Nanobody variants against translation initiation factor 2 subunit beta

The target is translation initiation factor 2 subunit beta: MKYEELLKRAMSLIPKEVKDRERFEVPSVSSSIQGNKTIVHNFLKICNYLNRDPKHVMKFFDRELATVGVLEDQRAVFVGRFSNSLLQKKLEKYVQEFVLCKECGKPDTKIVKEGRISMLKCTACGAWRPVRTIK

The starting nanobody, numbered sequentially rather than by an antibody scheme, is: EVQLVESGGGLVQPGGSLTLSCAASGSTISSYNMAWYRQAPGKKRELVAGITARGSAFYMDSVKGRFTISRDNAKNSVYLQMNSLRAEDTAVYYCAAHDSQSDDSGKQYWGQGTLVTVSS

The two are predicted to dock like this:
Amino acid sequence: MKYEELLKRAMSLIPKEVKDRERFEVPSVSSSIQGNKTIVHNFLKICNYLNRDPKHVMKFFDRELATVGVLEDQRAVFVGRFSNSLLQKKLEKYVQEFVLCKECGKPDTKIVKEGRISMLKCTACGAWRPVRTIK
Amino acid sequence: EVQLVESGGGLVQPGGSLTLSCAASGSTISSYNMAWYRQAPGKKRELVAGITARGSAFYMDSVKGRFTISRDNAKNSVYLQMNSLRAEDTAVYYCAAHDSQSDDSGKQYWGQGTLVTVSS
């Protein structure tokens, strides 16, 4: 079987989940407040959907909420009382800044380091741009 | 293989303007993200501006509003228009080609550089 034929067959077998990336939606945050803590129950599920390192997403939320978060199994636990709507808005901000390609609008992106600069590279269209480093 | 040759560097006074050119050969640059970097004496090489294969440009804060990057795929060339030059813009300027089809640490091609000196 020629390489080109094998490649065409492999592409036609791409799972629906990969094809459905063209219908990207920002995940809904599932959260509850317990005392002086806020729990994001689906934190790892969100990170996996976005294809992002949980440490990077956690650092973003820590800075945006001016707090400290820890990862407990599947969930994030933040010190402080934060509404679901606030958490949702922060997640939307993360997606706009660190996930979506500004050239094609697709979420098929990676964050890579070039020296001290973080770059967002799009695997769908090949574009790249600098993004801020979260301190 | 892509070979890059920069030109247009020289001595200019503060507030002056200069246009750098980067001529590519060996392969077309149409599928490459192109960038300008610079290295001042005793400092690390730093990104200045980039332009994607499809023409979207970005600029680092230190040059935003003063420099303009452009590309002409028909001439296989990239340009950096530098206006309102300052002493801190003094550096060797390098053109670089980044394979837009590569996922990550794809091959990068670099020119030999052209010197820009901003001095009264």

All structures are computed, and each effect reflects a model's assessment of the interface rather than a measurement.

The first candidate changes the binder's Arg54 to Lys in CDR2 and His98 to Gln in CDR3, and it ranks worse than the start. In the starting complex, Arg54 rests against target Glu103 and His98 against target Trp128. Lysine keeps the positive charge, while glutamine gives up a ring that may suit the tryptophan. The candidate cannot be placed reliably on the target, so the cause is uncertain. The starting design remains the parent sequence.

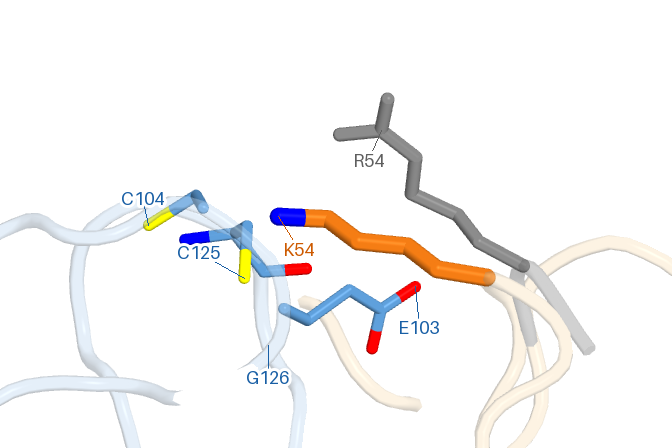
Arg54 to Lys, overlaid on the parent pose near target Glu103, Cys104, Cys125 and Gly126, with the old side chain in gray, the new one in orange and target residues in blue. Only one of the repeated predictions is pictured each time, with dashes for its possible hydrogen bonds; the description keeps to bonds found in a majority of the models.

Gln108 to Lys, a single replacement in CDR3, is predicted to stabilize the complex. The glutamine only grazes target Glu114, whereas the lysine forms a salt bridge with it. A long, positively charged side chain complements this carboxylate, and the new ion pair is the likely source of the gain. This candidate becomes the parent sequence.

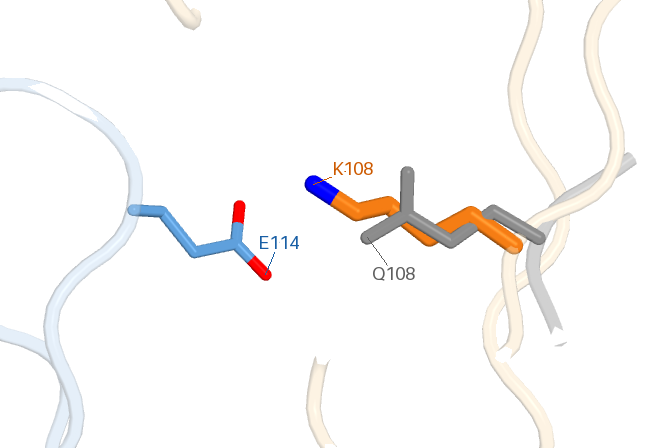
Gln108 to Lys beside target Glu114.

With Gly50 to Leu and Ser56 to Asp, both in CDR2, the nanobody is predicted to bind far worse. In the parent, Gly50 lies just within reach of target Trp128, and Ser56 of target Glu103. No dependable binding mode emerges for the candidate. Leucine may crowd the tryptophan and aspartate may repel the glutamate, but the two effects cannot be separated here. Neither is kept.

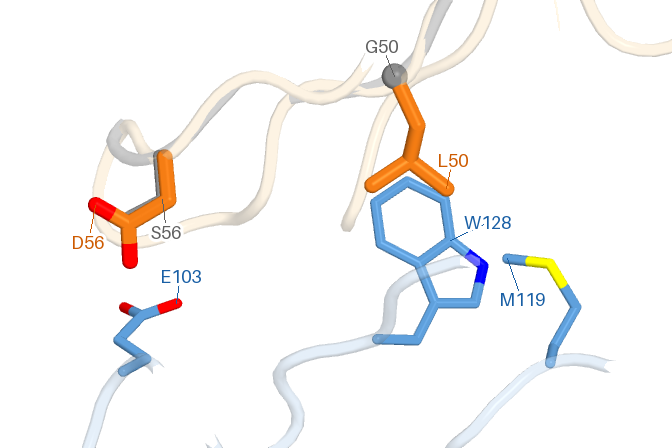
Gly50 to Leu and Ser56 to Asp, overlaid on the parent pose with target Glu103, Met119 and Trp128.

The next candidate pairs Ser100 to Pro with Ser102 to Asp in CDR3 and ranks better. Proline lies against target Gly126, as the serine did. Position 102 loses its backbone hydrogen bond to target Lys121 and keeps only a glancing contact, while binder Ser56 gains a hydrogen bond to target Glu103. Proline may steady the loop, and aspartate may benefit from the nearby positive charge, although the contacts at these two positions do not explain the gain. Both replacements are carried forward.

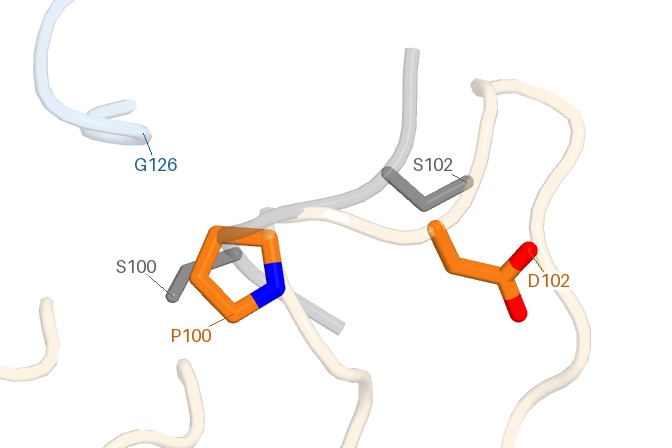
Ser100 to Pro and Ser102 to Asp, with target Gly126.

Changing Pro100 to Ser and Asp102 to Gly is predicted to destabilize the complex. Where the proline sat against target Gly126, the serine only brushes it and target Lys121. Position 102 stays marginal, and the hydrogen bond from binder Ser56 to target Glu103 disappears. A more flexible loop or the loss of negative charge could be responsible. The parent sequence is unchanged.

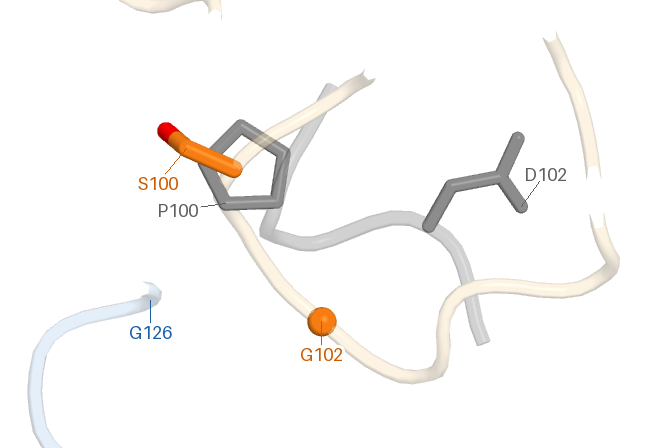
Pro100 to Ser and Asp102 to Gly, with target Gly126.

A candidate carrying Arg54 to Lys in CDR2 and Ser105 to Ile in CDR3 is predicted to bind better. Lysine rests on target Glu103 much as arginine did. Ser105 had no consistent partner, but isoleucine settles against target Val112, Met119, Lys121 and Trp128, strand residues that offer nonpolar surface to a branched hydrocarbon side chain. Nearby, binder Pro100 gains a backbone hydrogen bond to target Lys121, and binder Asp103 gains salt bridges to target Lys110 and Lys121. These contacts suggest that covering the patch helps seat CDR3, though neither replacement is tested alone. Both enter the parent sequence.

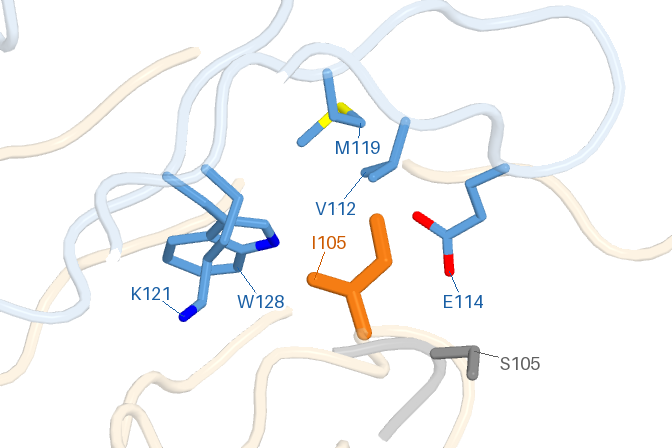
Ser105 to Ile among target Val112, Met119, Lys121 and Trp128, with the old binder overlaid on the new pose.

Asn33 to His in CDR1, combined with Ile105 to Ser, ranks far worse. The parent's Asn33 hydrogen bonds to the backbone of target Gly126 and leans on target Trp128, while its Ile105 covers the nonpolar patch. The candidate has no trustworthy pose, but histidine plausibly misses the geometry of that hydrogen bond, and serine is probably too small and polar to cover the patch. Both are dropped.

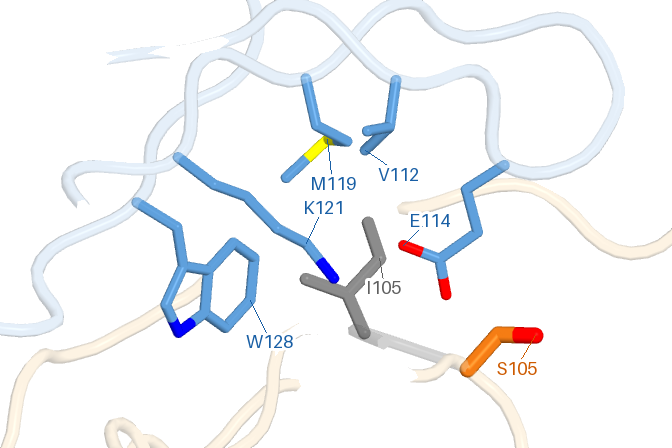
Ile105 to Ser, with target Val112, Met119, Lys121 and Trp128.

On its own, Gly50 to Val is predicted to destabilize the complex severely. Glycine sits at the edge of target Trp128, and with valine there the model no longer settles on a binding mode. Together with the earlier leucine candidate, this suggests that there is little room for a side chain, even a hydrophobic one. Gly50 stays.

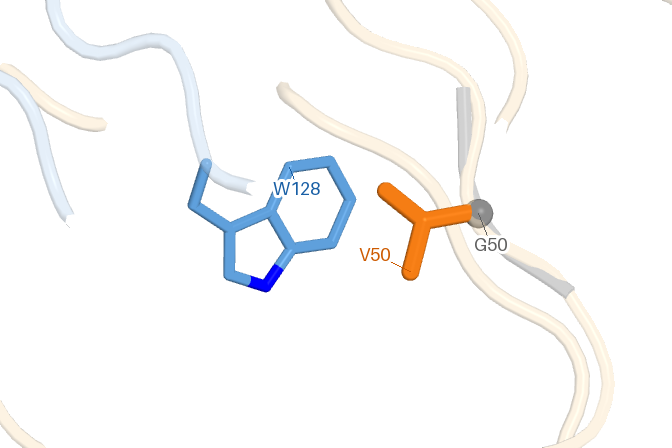
Gly50 to Val, overlaid on the parent pose beside target Trp128.

Met34 to Ile in CDR1 and Phe58 to Gln in CDR2 give a candidate that is predicted to bind far worse. Met34 hardly meets target Trp128, whereas Phe58 spreads across target Met119, Trp128, Arg129 and Pro130. Trading that broad aromatic face for a polar amide is a plausible cost. However, the new complex is too uncertain to inspect, and isoleucine could also disturb the support for CDR1. The parent sequence stands.

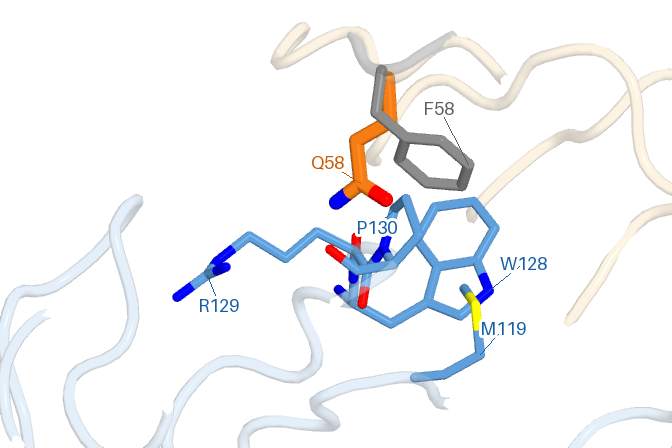
Phe58 to Gln, overlaid on the parent pose with target Met119, Trp128, Arg129 and Pro130.

In CDR3, His98 to Leu together with Pro100 to Ser is predicted to stabilize the complex. The histidine in this parent makes only faint contact with target Lys121, while leucine lies against target Trp128. Serine preserves both the backbone hydrogen bond to target Lys121 and the contact with target Gly126, and binder Asp103 now also meets target Thr123. Nonpolar contact between leucine and the indole ring is a reasonable explanation, although it is not isolated. Proline appears dispensable in this setting. The pair is carried forward.

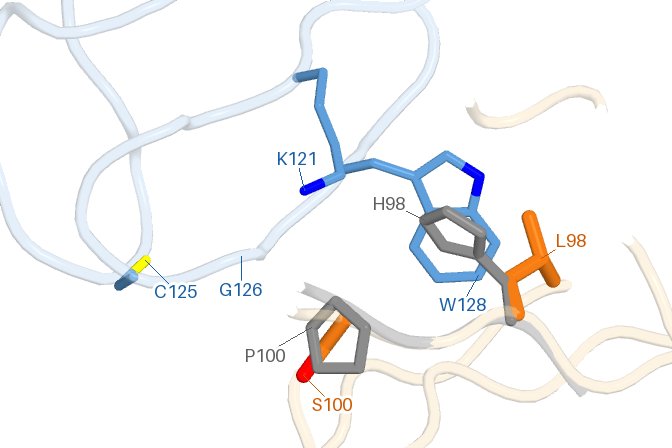
His98 to Leu and Pro100 to Ser, with target Lys121, Cys125, Gly126 and Trp128.

The candidate with Lys54 to Asn and Ser100 to Glu ranks far worse. Lys54 had lain along target Glu103, and asparagine is both shorter and uncharged. Ser100 had fitted close to target Gly126 and Lys121, where a long, charged glutamate may be hard to accommodate. Without a reliable structure, either explanation remains possible. Neither replacement is retained.

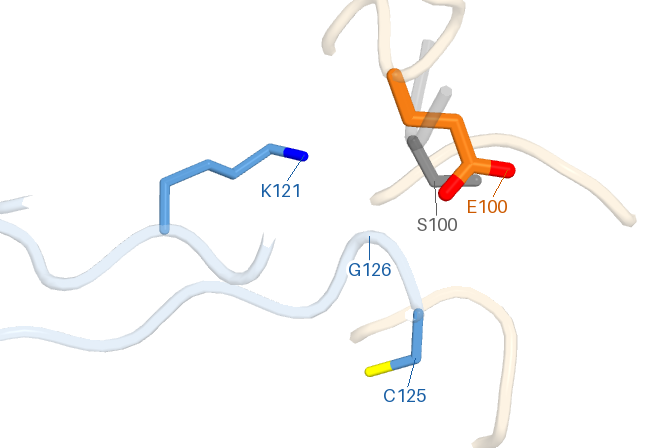
Ser100 to Glu, overlaid on the parent pose near target Lys121, Cys125 and Gly126.

Combining Thr52 to Met in CDR2 with Ile105 to Tyr is predicted to destabilize the complex greatly. The parent's Thr52 hydrogen bonds to target Glu103 and nestles against target Ala127 and Trp128. Methionine lacks the hydroxyl and needs more room. Tyrosine may likewise be too large for the site that isoleucine occupies by target Val112 and Met119. These are inferences from the parent, since the candidate's position on the target is unresolved. The parent sequence is kept.

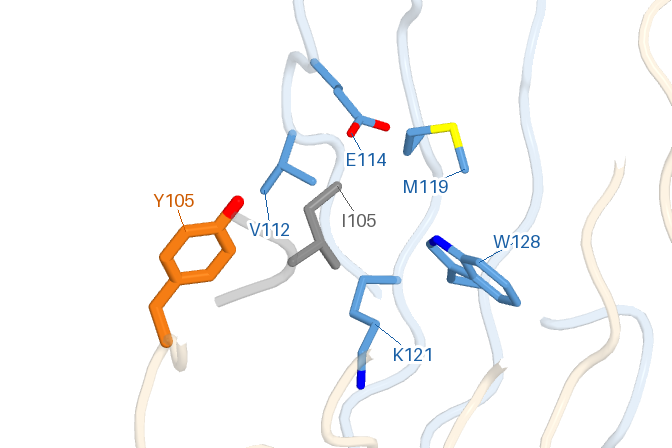
Ile105 to Tyr, overlaid on the parent pose with target Val112, Met119, Lys121 and Trp128.

Asn33 to His, this time paired with Ile105 to Val, is predicted to bind far worse. Valine keeps the branched, nonpolar character of isoleucine with one carbon fewer, yet no convincing complex results. Both candidates with His33 fare badly, which casts suspicion on disturbing the asparagine's hydrogen bond to target Gly126. Both also shrink residue 105, however, so poorer coverage of the nonpolar patch may contribute. The candidate is set aside.

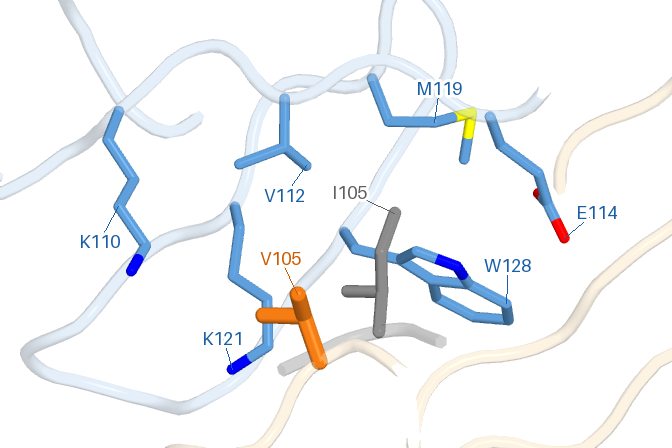
Ile105 to Val, overlaid on the parent pose with target Val112, Met119, Lys121 and Trp128.

Ala35 to Ile in CDR1 plus Ser100 to Trp ranks far worse. Isoleucine still contacts target Trp128, as alanine did. The new tryptophan lies on target Cys125 and Gly126 but lacks the serine's backbone hydrogen bond to target Lys121. Binder Asn33 and Thr52 both lose contact with target Trp128, and binder Met60 parts from target Ile117. Added bulk at one or both positions seems to prop the surfaces apart, and the smaller residues stay in the parent sequence.

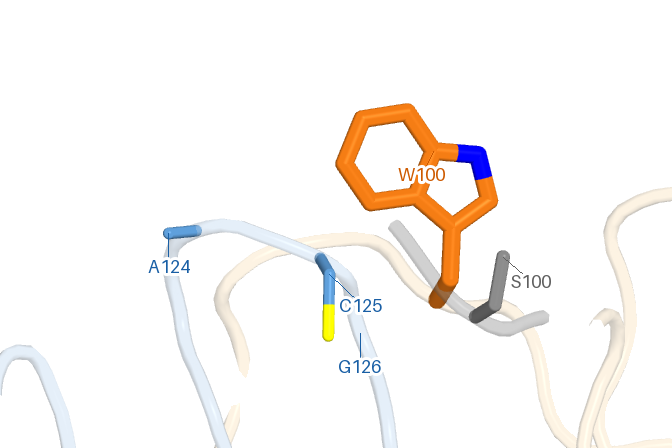
Ser100 to Trp beside target Ala124, Cys125 and Gly126.

With Thr52 to Arg and Lys108 to Asn, predicted binding is far worse. Asparagine cannot reproduce the lysine's salt bridge to target Glu114. Arginine could in principle pair with target Glu103, but may not fit where threonine meets target Ala127 and Trp128. The model offers no firm pose to distinguish these costs, and neither replacement is adopted.

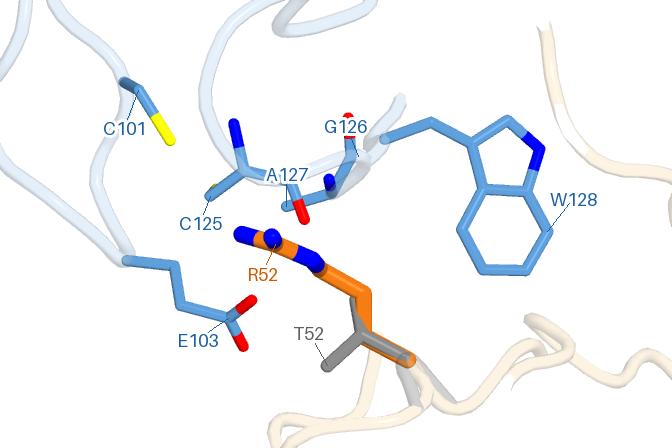
Thr52 to Arg, overlaid on the parent pose near target Glu103, Gly126, Ala127 and Trp128.

Phe58 to Ile with Asp102 to Glu is predicted to destabilize the complex sharply. The nanobody is modelled on a different part of the target. Residue 58 leaves target Met119, Trp128, Arg129 and Pro130 for target Lys37, Val68, Gly69, Val70 and Val79. Residue 102 exchanges its slight contact with target Lys121 for equally slight ones with target Ser83 and Leu86. As with the earlier glutamine candidate, loss of the flat aromatic ring may undermine the original site, though both cases include a second replacement. The parent sequence is retained.

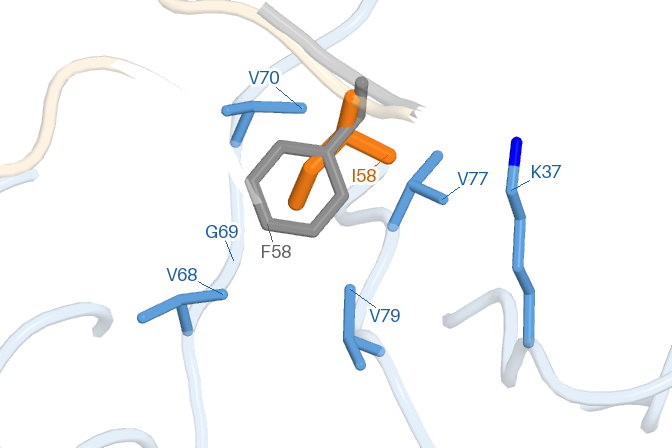
Phe58 to Ile near target Lys37, Val68, Gly69, Val70 and Val79, with the old binder overlaid on the new pose.

The best design of the series differs from the start by Arg54 to Lys, His98 to Leu, Ser102 to Asp, Ser105 to Ile and Gln108 to Lys. It ranks far better than the start, and its interface is predicted with confidence. Its sequence is: EVQLVESGGGLVQPGGSLTLSCAASGSTISSYNMAWYRQAPGKKRELVAGITAKGSAFYMDSVKGRFTISRDNAKNSVYLQMNSLRAEDTAVYYCAALDSQDDDIGKKYWGQGTLVTVSS

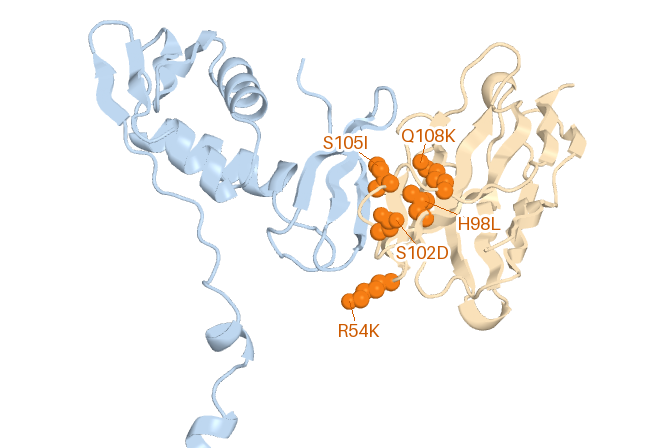
The whole final complex, with the target in pale blue, the binder in pale orange and side chains that differ from the start as orange spheres.

The predictions favor a binder that surrounds target Trp128 and the neighboring strands with closely fitted nonpolar groups. On the nanobody, that means an aromatic ring at 58, leucine at 98 and isoleucine at 105, with little bulk at Ala35 and Gly50. Framework residues Leu47 and Met60 extend this surface over target Ile117, Met119 and Pro130.

Around that core, the favored polar groups match the target's local chemistry. Binder Lys108 supplies a positive charge, and Tyr37 a hydrogen bond, to target Glu114. Binder Thr52 and Ser56 hydrogen bond to target Glu103, with Lys54 alongside. Binder Asp103 pairs with target Lys121, binder Asn33 bonds to the backbone of target Gly126, and a compact serine or proline at 100 lets the loop backbone reach target Lys121.

The clearest thing to avoid is bulk at binder position 50. On the less direct evidence of paired replacements, the predictions also disfavor large side chains at 35, 52 and 100, histidine at 33, loss of the ring at 58, loss of positive charge at 54 or 108, and smaller or larger substitutes for Ile105.